Client: The target is the bacterial protein DnrO: MNIQRTLLTVALLTTVAIGAPASAAPASGTPATDSHQHAAATPTKLMLDHGKKWATDEPLRRNMGEIRTALVAKATAIHHATLTADDYKALGSLVEAHVANIVTECKLDPAADENLHLIVAELSSGADAMQGKSKTTPAAGAAQTVGAVNQYGRYFQHPGWKPID

My starting design is a 90-residue minibinder: DDDEDERRQEFFQKLKELRKLLRELKKNKNGKDPEKLKKLKKKIKKVFKQLKKLVDENMDEEEKKILKKLLSVFDKIAKTILDDDDDDDD

The two are predicted to dock like this:
Amino acid sequence: MNIQRTLLTVALLTTVAIGAPASAAPASGTPATDSHQHAAATPTKLMLDHGKKWATDEPLRRNMGEIRTALVAKATAIHHATLTADDYKALGSLVEAHVANIVTECKLDPAADENLHLIVAELSSGADAMQGKSKTTPAAGAAQTVGAVNQYGRYFQHPGWKPID
Amino acid sequence: DDDEDERRQEFFQKLKELRKLLRELKKNKNGKDPEKLKKLKKKIKKVFKQLKKLVDENMDEEEKKILKKLLSVFDKIAKTILDDDDDDDD
Repeated sequence: MNIQRTLLTVALLTTVAIGAPASAAPASGTPATDSHQHAAATPTKLMLDHGKKWATDEPLRRNMGEIRTALVAKATAIHHATLTADDYKALGSLVEAHVANIVTECKLDPAADENLHLIVAELSSGADAMQGKSKTTPAAGAAQTVGAVNQYGRYFQHPGWKPID
Repeated sequence: DDDEDERRQEFFQKLKELRKLLRELKKNKNGKDPEKLKKLKKKIKKVFKQLKKLVDENMDEEEKKILKKLLSVFDKIAKTILDDDDDDDD
């Protein structure tokens, strides 16, 4: 008796997503840059709440909004990897402070909270790299942080949210 | 397989407990009850030990990296909460 528990990646049409239903686009979110090592090997994955984004509270929305604003202000320099070491450190420190606020102030339902922790881990890894505390370069850390912010928008309800290009 | 799913679920349940303790720590760090603060620190340390054990046991190496990173995030937050009021070690 071979009962396979297939993890359902549910890309339901019930999400009022700006983009196309990603179920047909396997490499849409994180391009093949990481496909050679990481994307498919992460057993802990973000999930939607029965096809819908997770509800958020005010502390989460505030802090993620602040992180997004800081990243957008530097978006061109992040894209071209032209920030100075001091700029990377300042941005990393800012992200780190907002992550701490999220962890200590947010009160989400348990399932949403589990998914939020994955975003927190990615944000913190990016912040560490930007601060020179990791083998990952500061430029790669900034890109990782942008990716984590964009993942937040895909899985969590945040009115008016736009991904960072 | 099934053991990995159960251990992952247990890890996130324990992490939720840690998060509640950190919220309580932040609320009480400047309080007038040093015994409550001492109990909180002890509970937090115990939960960290339990989480480290869950990560070290029977987890895939890629999962381990993610979960260890998450623990380091929470450890840093706990230390920051305690050190913000303890800048003066004369």

How does it sit?

Consultant: Every structure and outcome here is computed, with each mutation's effect inferred from a modelled interface rather than measured. The binder's first and third helices lie against a largely helical face of DnrO. Binder F12, L15, L70 and F74 surround target H117, while binder I77 covers target A100 and V103. Binder R19, K26, K69 and K76 form salt bridges.

Client: Take K to H at position 26, in helix 1, where the lysine pairs with target E105. My colleague thinks this mutant binds more poorly than the starting design, our incumbent. Is that true?

Consultant: The prediction agrees with your colleague, so K26 stays. Histidine rests on target T104 without the salt bridge, probably because it is shorter and mostly uncharged.

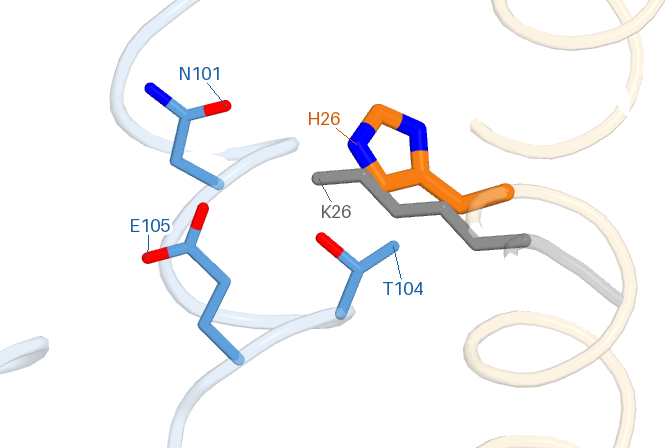
K to H at position 26 near target N101, T104 and E105, with the old side chain gray, the new one orange and target residues blue. Throughout, dashed lines are the polar contacts of just the one model drawn; the description keeps to bonds found in a majority of the models.

Client: How does R to M at position 8 change binding? This helix 1 arginine only grazes target P43.

Consultant: It leaves predicted binding about as is. Methionine finds no lasting partner and the pose shifts, taking binder F12 off target H117. We keep arginine.

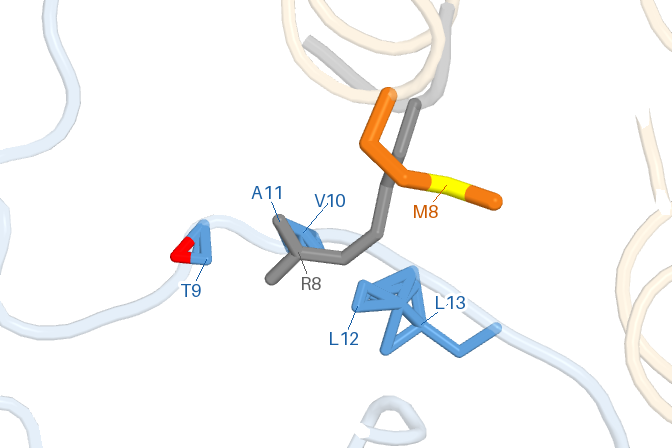
R to M at position 8, with target T9 through L13.

Client: In helix 3, I81 just brushes target T104. Would I to F at position 81 be a gain or a loss?

Consultant: Neither, in the model. The larger ring settles against T104, but that contact apparently adds little, so isoleucine stays.

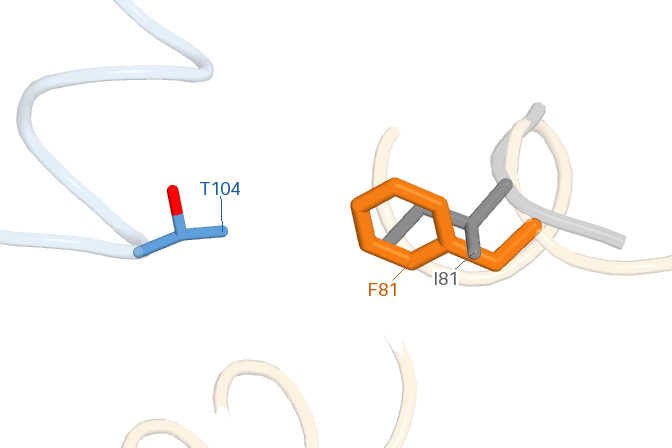
I to F at position 81, beside target T104.

Client: Consider E to N at position 62 with K to L at position 69, both in helix 3. E62 has no stable contact; K69 touches target S125, hydrogen-bonds to S124 and pairs with D128. Is this an improvement?

Consultant: No, it is predicted to be on par, and we keep neither mutation. N62 stays unengaged, while L69 lies against target A121 and S125. Nonpolar packing may offset the lost polar bonds.

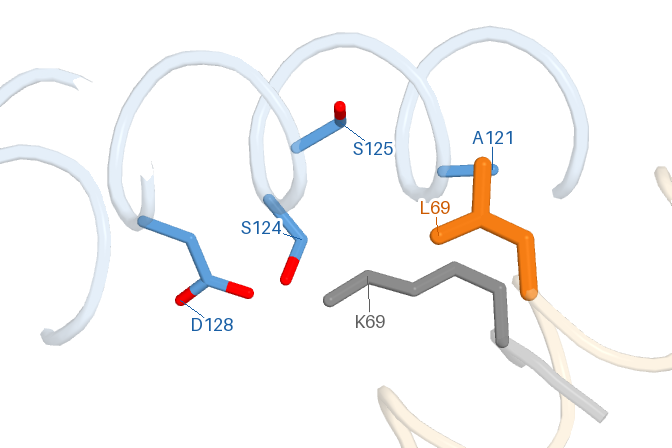
K to L at position 69, with target A121, S124, S125 and D128.

Client: How would you categorise I to M at position 66, a helix 3 residue with no consistent target contact?

Consultant: Affinity-neutral, as computed. Flexible methionine reaches target L118 in a shifted pose, without evident benefit. The incumbent stands.

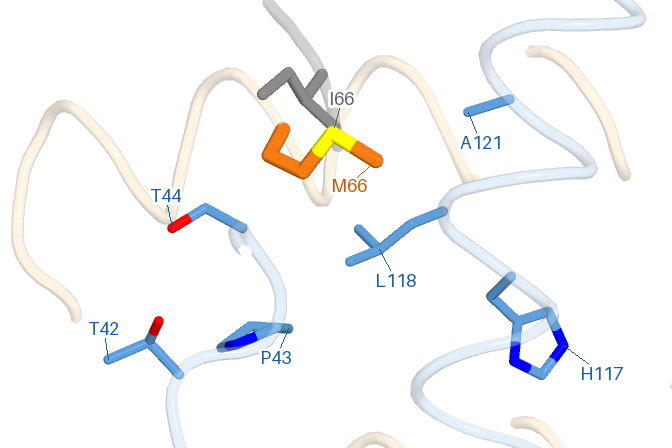
I to M at position 66, with target T42 to T44, H117, L118 and A121.

Client: In helix 3, L70 touches target H117 and A121, and I77 touches A100 and V103. Tell me whether L to R at position 70 with I to L at position 77 gains or loses affinity.

Consultant: It loses predicted affinity, so both are dropped. R70 still touches target H117 and pairs with D113, while L77 trades V103 for T104. The pose moves, and binder F12 and L15 leave H117. A charge may disrupt this nonpolar cluster, but either mutation could be responsible.

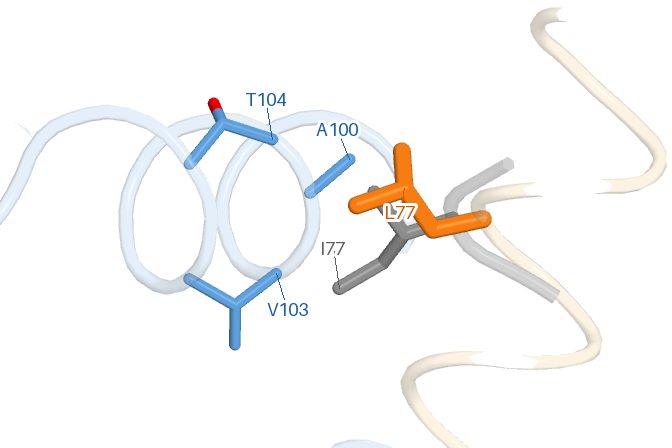
I to L at position 77, with target A100, V103 and T104.

Client: Next is F to Y at position 74, in helix 3, whose ring meets target V103 and H117. Is my colleague right to expect poorer binding?

Consultant: No, it is predicted to bind more strongly and becomes the incumbent. Tyrosine keeps both contacts and adds a hydrogen bond to H117, the likely benefit. As the pose adjusts, binder V73 reaches target V120, and binder R19 loses its bond to the target's V103 backbone.

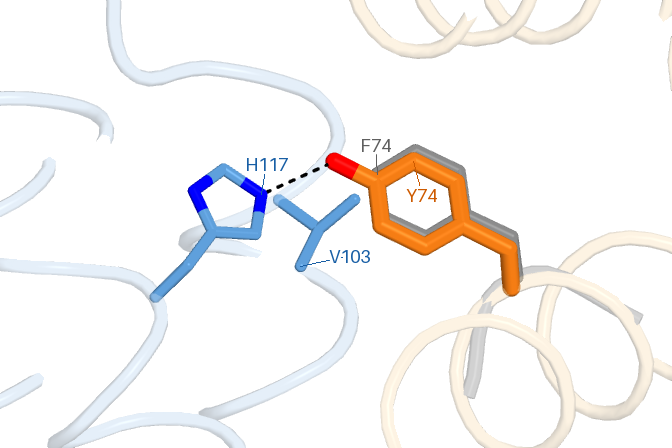
F to Y at position 74, with target V103 and H117.

Client: What does E to D at position 61 do to binding? This helix 3 glutamate has no regular partner on the target.

Consultant: Predicted binding is much the same as for the Y74 incumbent, which stays. Aspartate keeps the charge and finds no partner either, though contacts elsewhere rearrange.

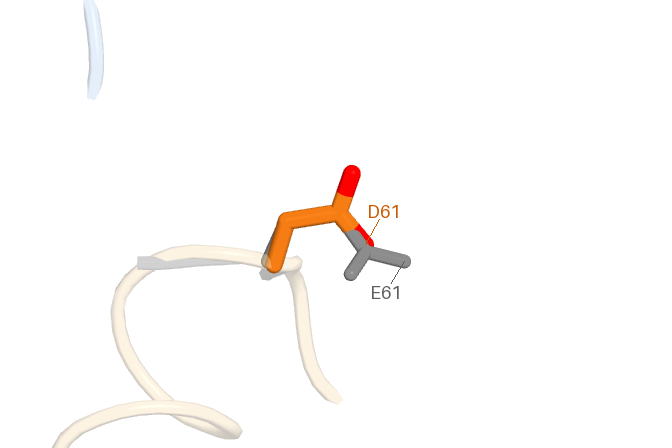
E to D at position 61, with no target residue near enough to draw.

Client: Would I to V at position 77, over target A100 and V103, be a gain or a loss?

Consultant: A predicted loss, so isoleucine remains. Valine touches the same residues, but with one carbon fewer it may fill the space less well. The pose shifts, and binder R23 loses its hydrogen bond to the target's C106 backbone.

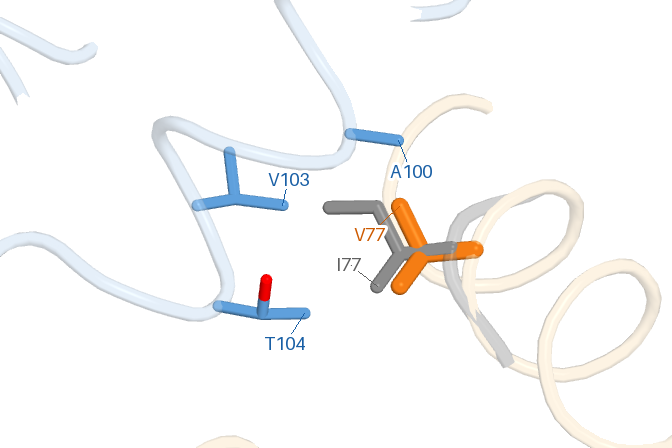
I to V at position 77, with target A100, V103 and T104.

Client: K41, in helix 2, makes no persistent target contact. Is K to F at position 41 an improvement?

Consultant: No, the model rates it about level, and lysine stays. The binder's F41 and L82 both meet target L8, but this nonpolar contact outside the main site seems to offer little.

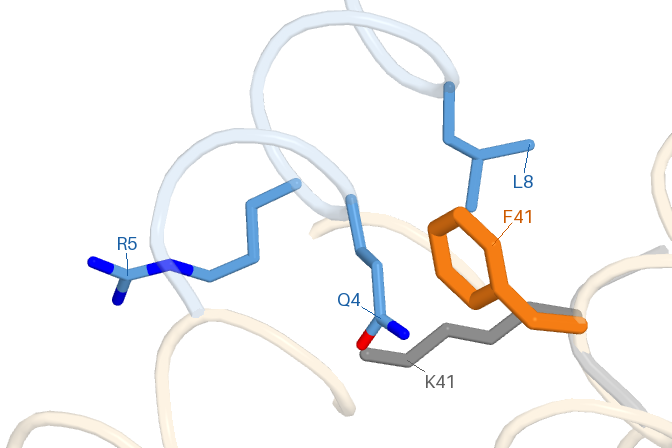
K to F at position 41, with target Q4, R5 and L8.

Client: Categorise F to Y at position 48 with E to L at position 63. F48, in helix 2, has no firm target contact; E63, in helix 3, lies against target P43.

Consultant: Predicted to be affinity-neutral, so neither is kept. Y48 remains unengaged and L63 moves to target T44, perhaps just exchanging one loop contact for another.

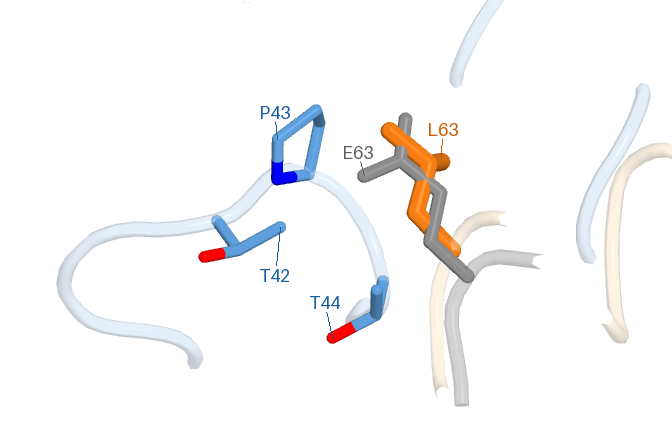
E to L at position 63, with target T42, P43 and T44.

Client: Does K to A at position 79 with D to N at position 83 gain or lose affinity? They sit in helix 3 and the following loop, neither holding the target.

Consultant: Neither; computed affinity is essentially unchanged. The replacements form no lasting contacts, suggesting these charges matter little. The incumbent stays.

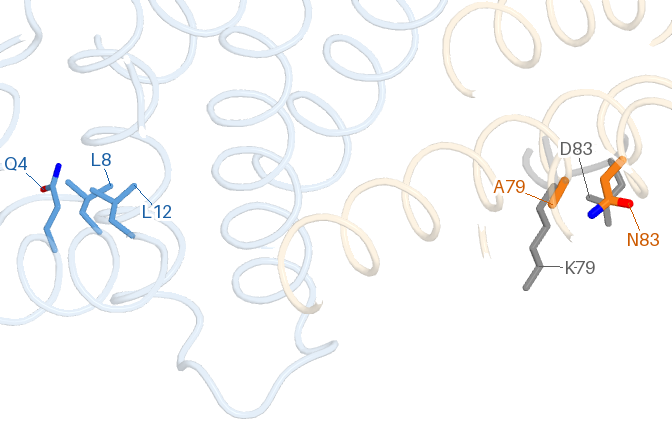
K to A at position 79 and D to N at position 83, with target Q4, L8 and L12.

Client: Now F to I at position 12, in helix 1, where the ring lies on target E114 and H117. My colleague expects poorer binding. Your opinion?

Consultant: Your colleague matches the prediction, and the drop is large. Isoleucine only skims E114 and misses H117. The pose shifts, and binder R8, R19 and R23 lose contacts too. The broad, flat ring probably seats helix 1 in a way a branched side chain cannot. We keep F12.

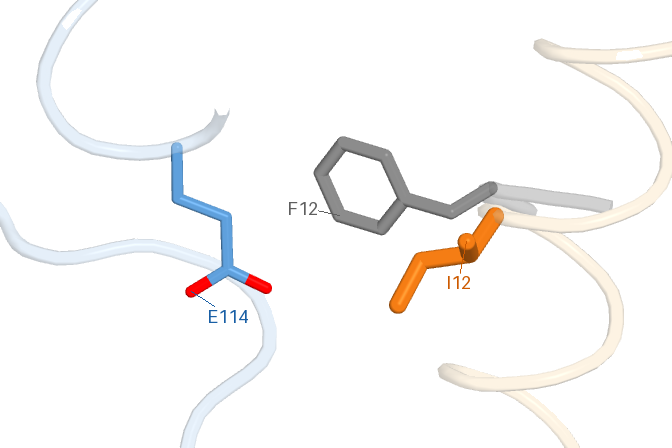
F to I at position 12, beside target E114.

Client: How does D to A at position 84 affect binding? It lies in the acidic tail, with no settled target contact.

Consultant: Predicted binding hardly moves. Alanine finds no partner either, so this charge appears dispensable, and the incumbent is unchanged.

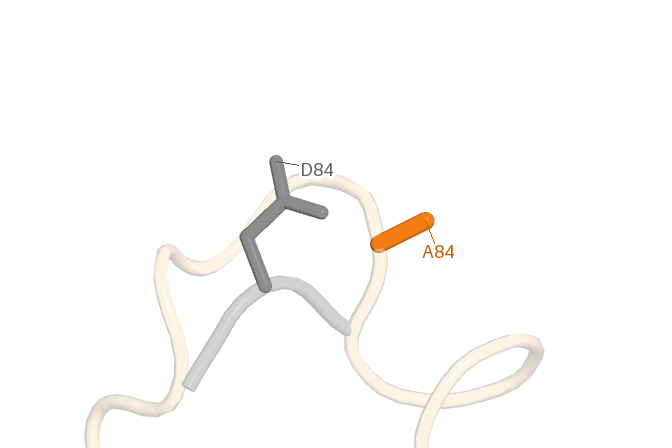
D to A at position 84, with no target residue within drawing range.

Client: Take D to S at position 1 with K to R at position 16. The terminal D1 hydrogen-bonds to target H38; K16, in helix 1, has no stable contact. Gain or loss?

Consultant: A predicted gain, and both carry forward. S1 gives up the H38 bond, R16 lies against target P110, and binder R19 regains the target's V103 backbone. Arginine's flat tip may suit the proline ring, but neither mutation appears alone, so the credit cannot be assigned.

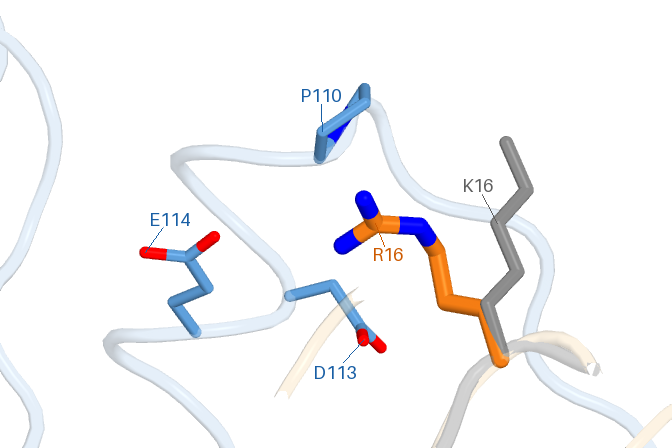
K to R at position 16, with target P110, D113 and E114.

Client: Which design is best overall?

Consultant: That mutant, combining S1, R16 and Y74. It has a confidently modelled interface and is predicted to bind far better than the start. Its sequence is: SDDEDERRQEFFQKLRELRKLLRELKKNKNGKDPEKLKKLKKKIKKVFKQLKKLVDENMDEEEKKILKKLLSVYDKIAKTILDDDDDDDD

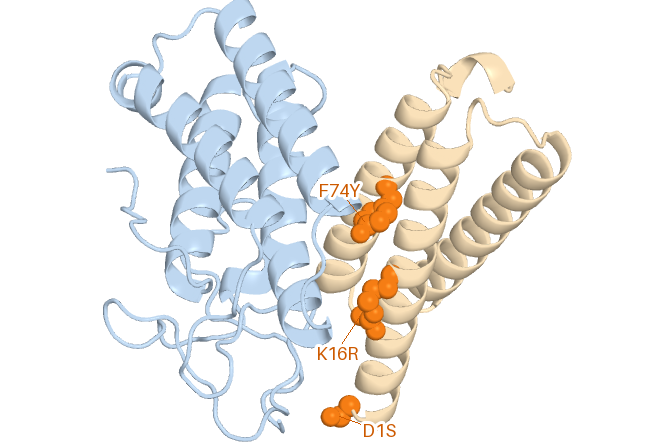
The whole final complex, with the target pale blue, the binder pale orange and side chains that differ from the start as orange spheres.

Client: So what does DnrO want from a binder?

Consultant: The predictions favor enclosing target H117 with an aromatic ring at binder position 12, leucines at 15 and 70, and a tyrosine at 74 that both packs and hydrogen-bonds. Isoleucine suits position 77, over target A100 and V103. Alongside, binder R19 and R23 bond to the target's backbone, R19 also pairs with target D113, and R16, favored together with S1, meets target P110. Lysine beats histidine at 26, although its salt bridge is absent from the final model.

The predictions argue against isoleucine at 12, valine at 77, and arginine at 70 combined with leucine at 77. Extra nonpolar contacts at the margins, or removing charges with no partner, bring no clear gain.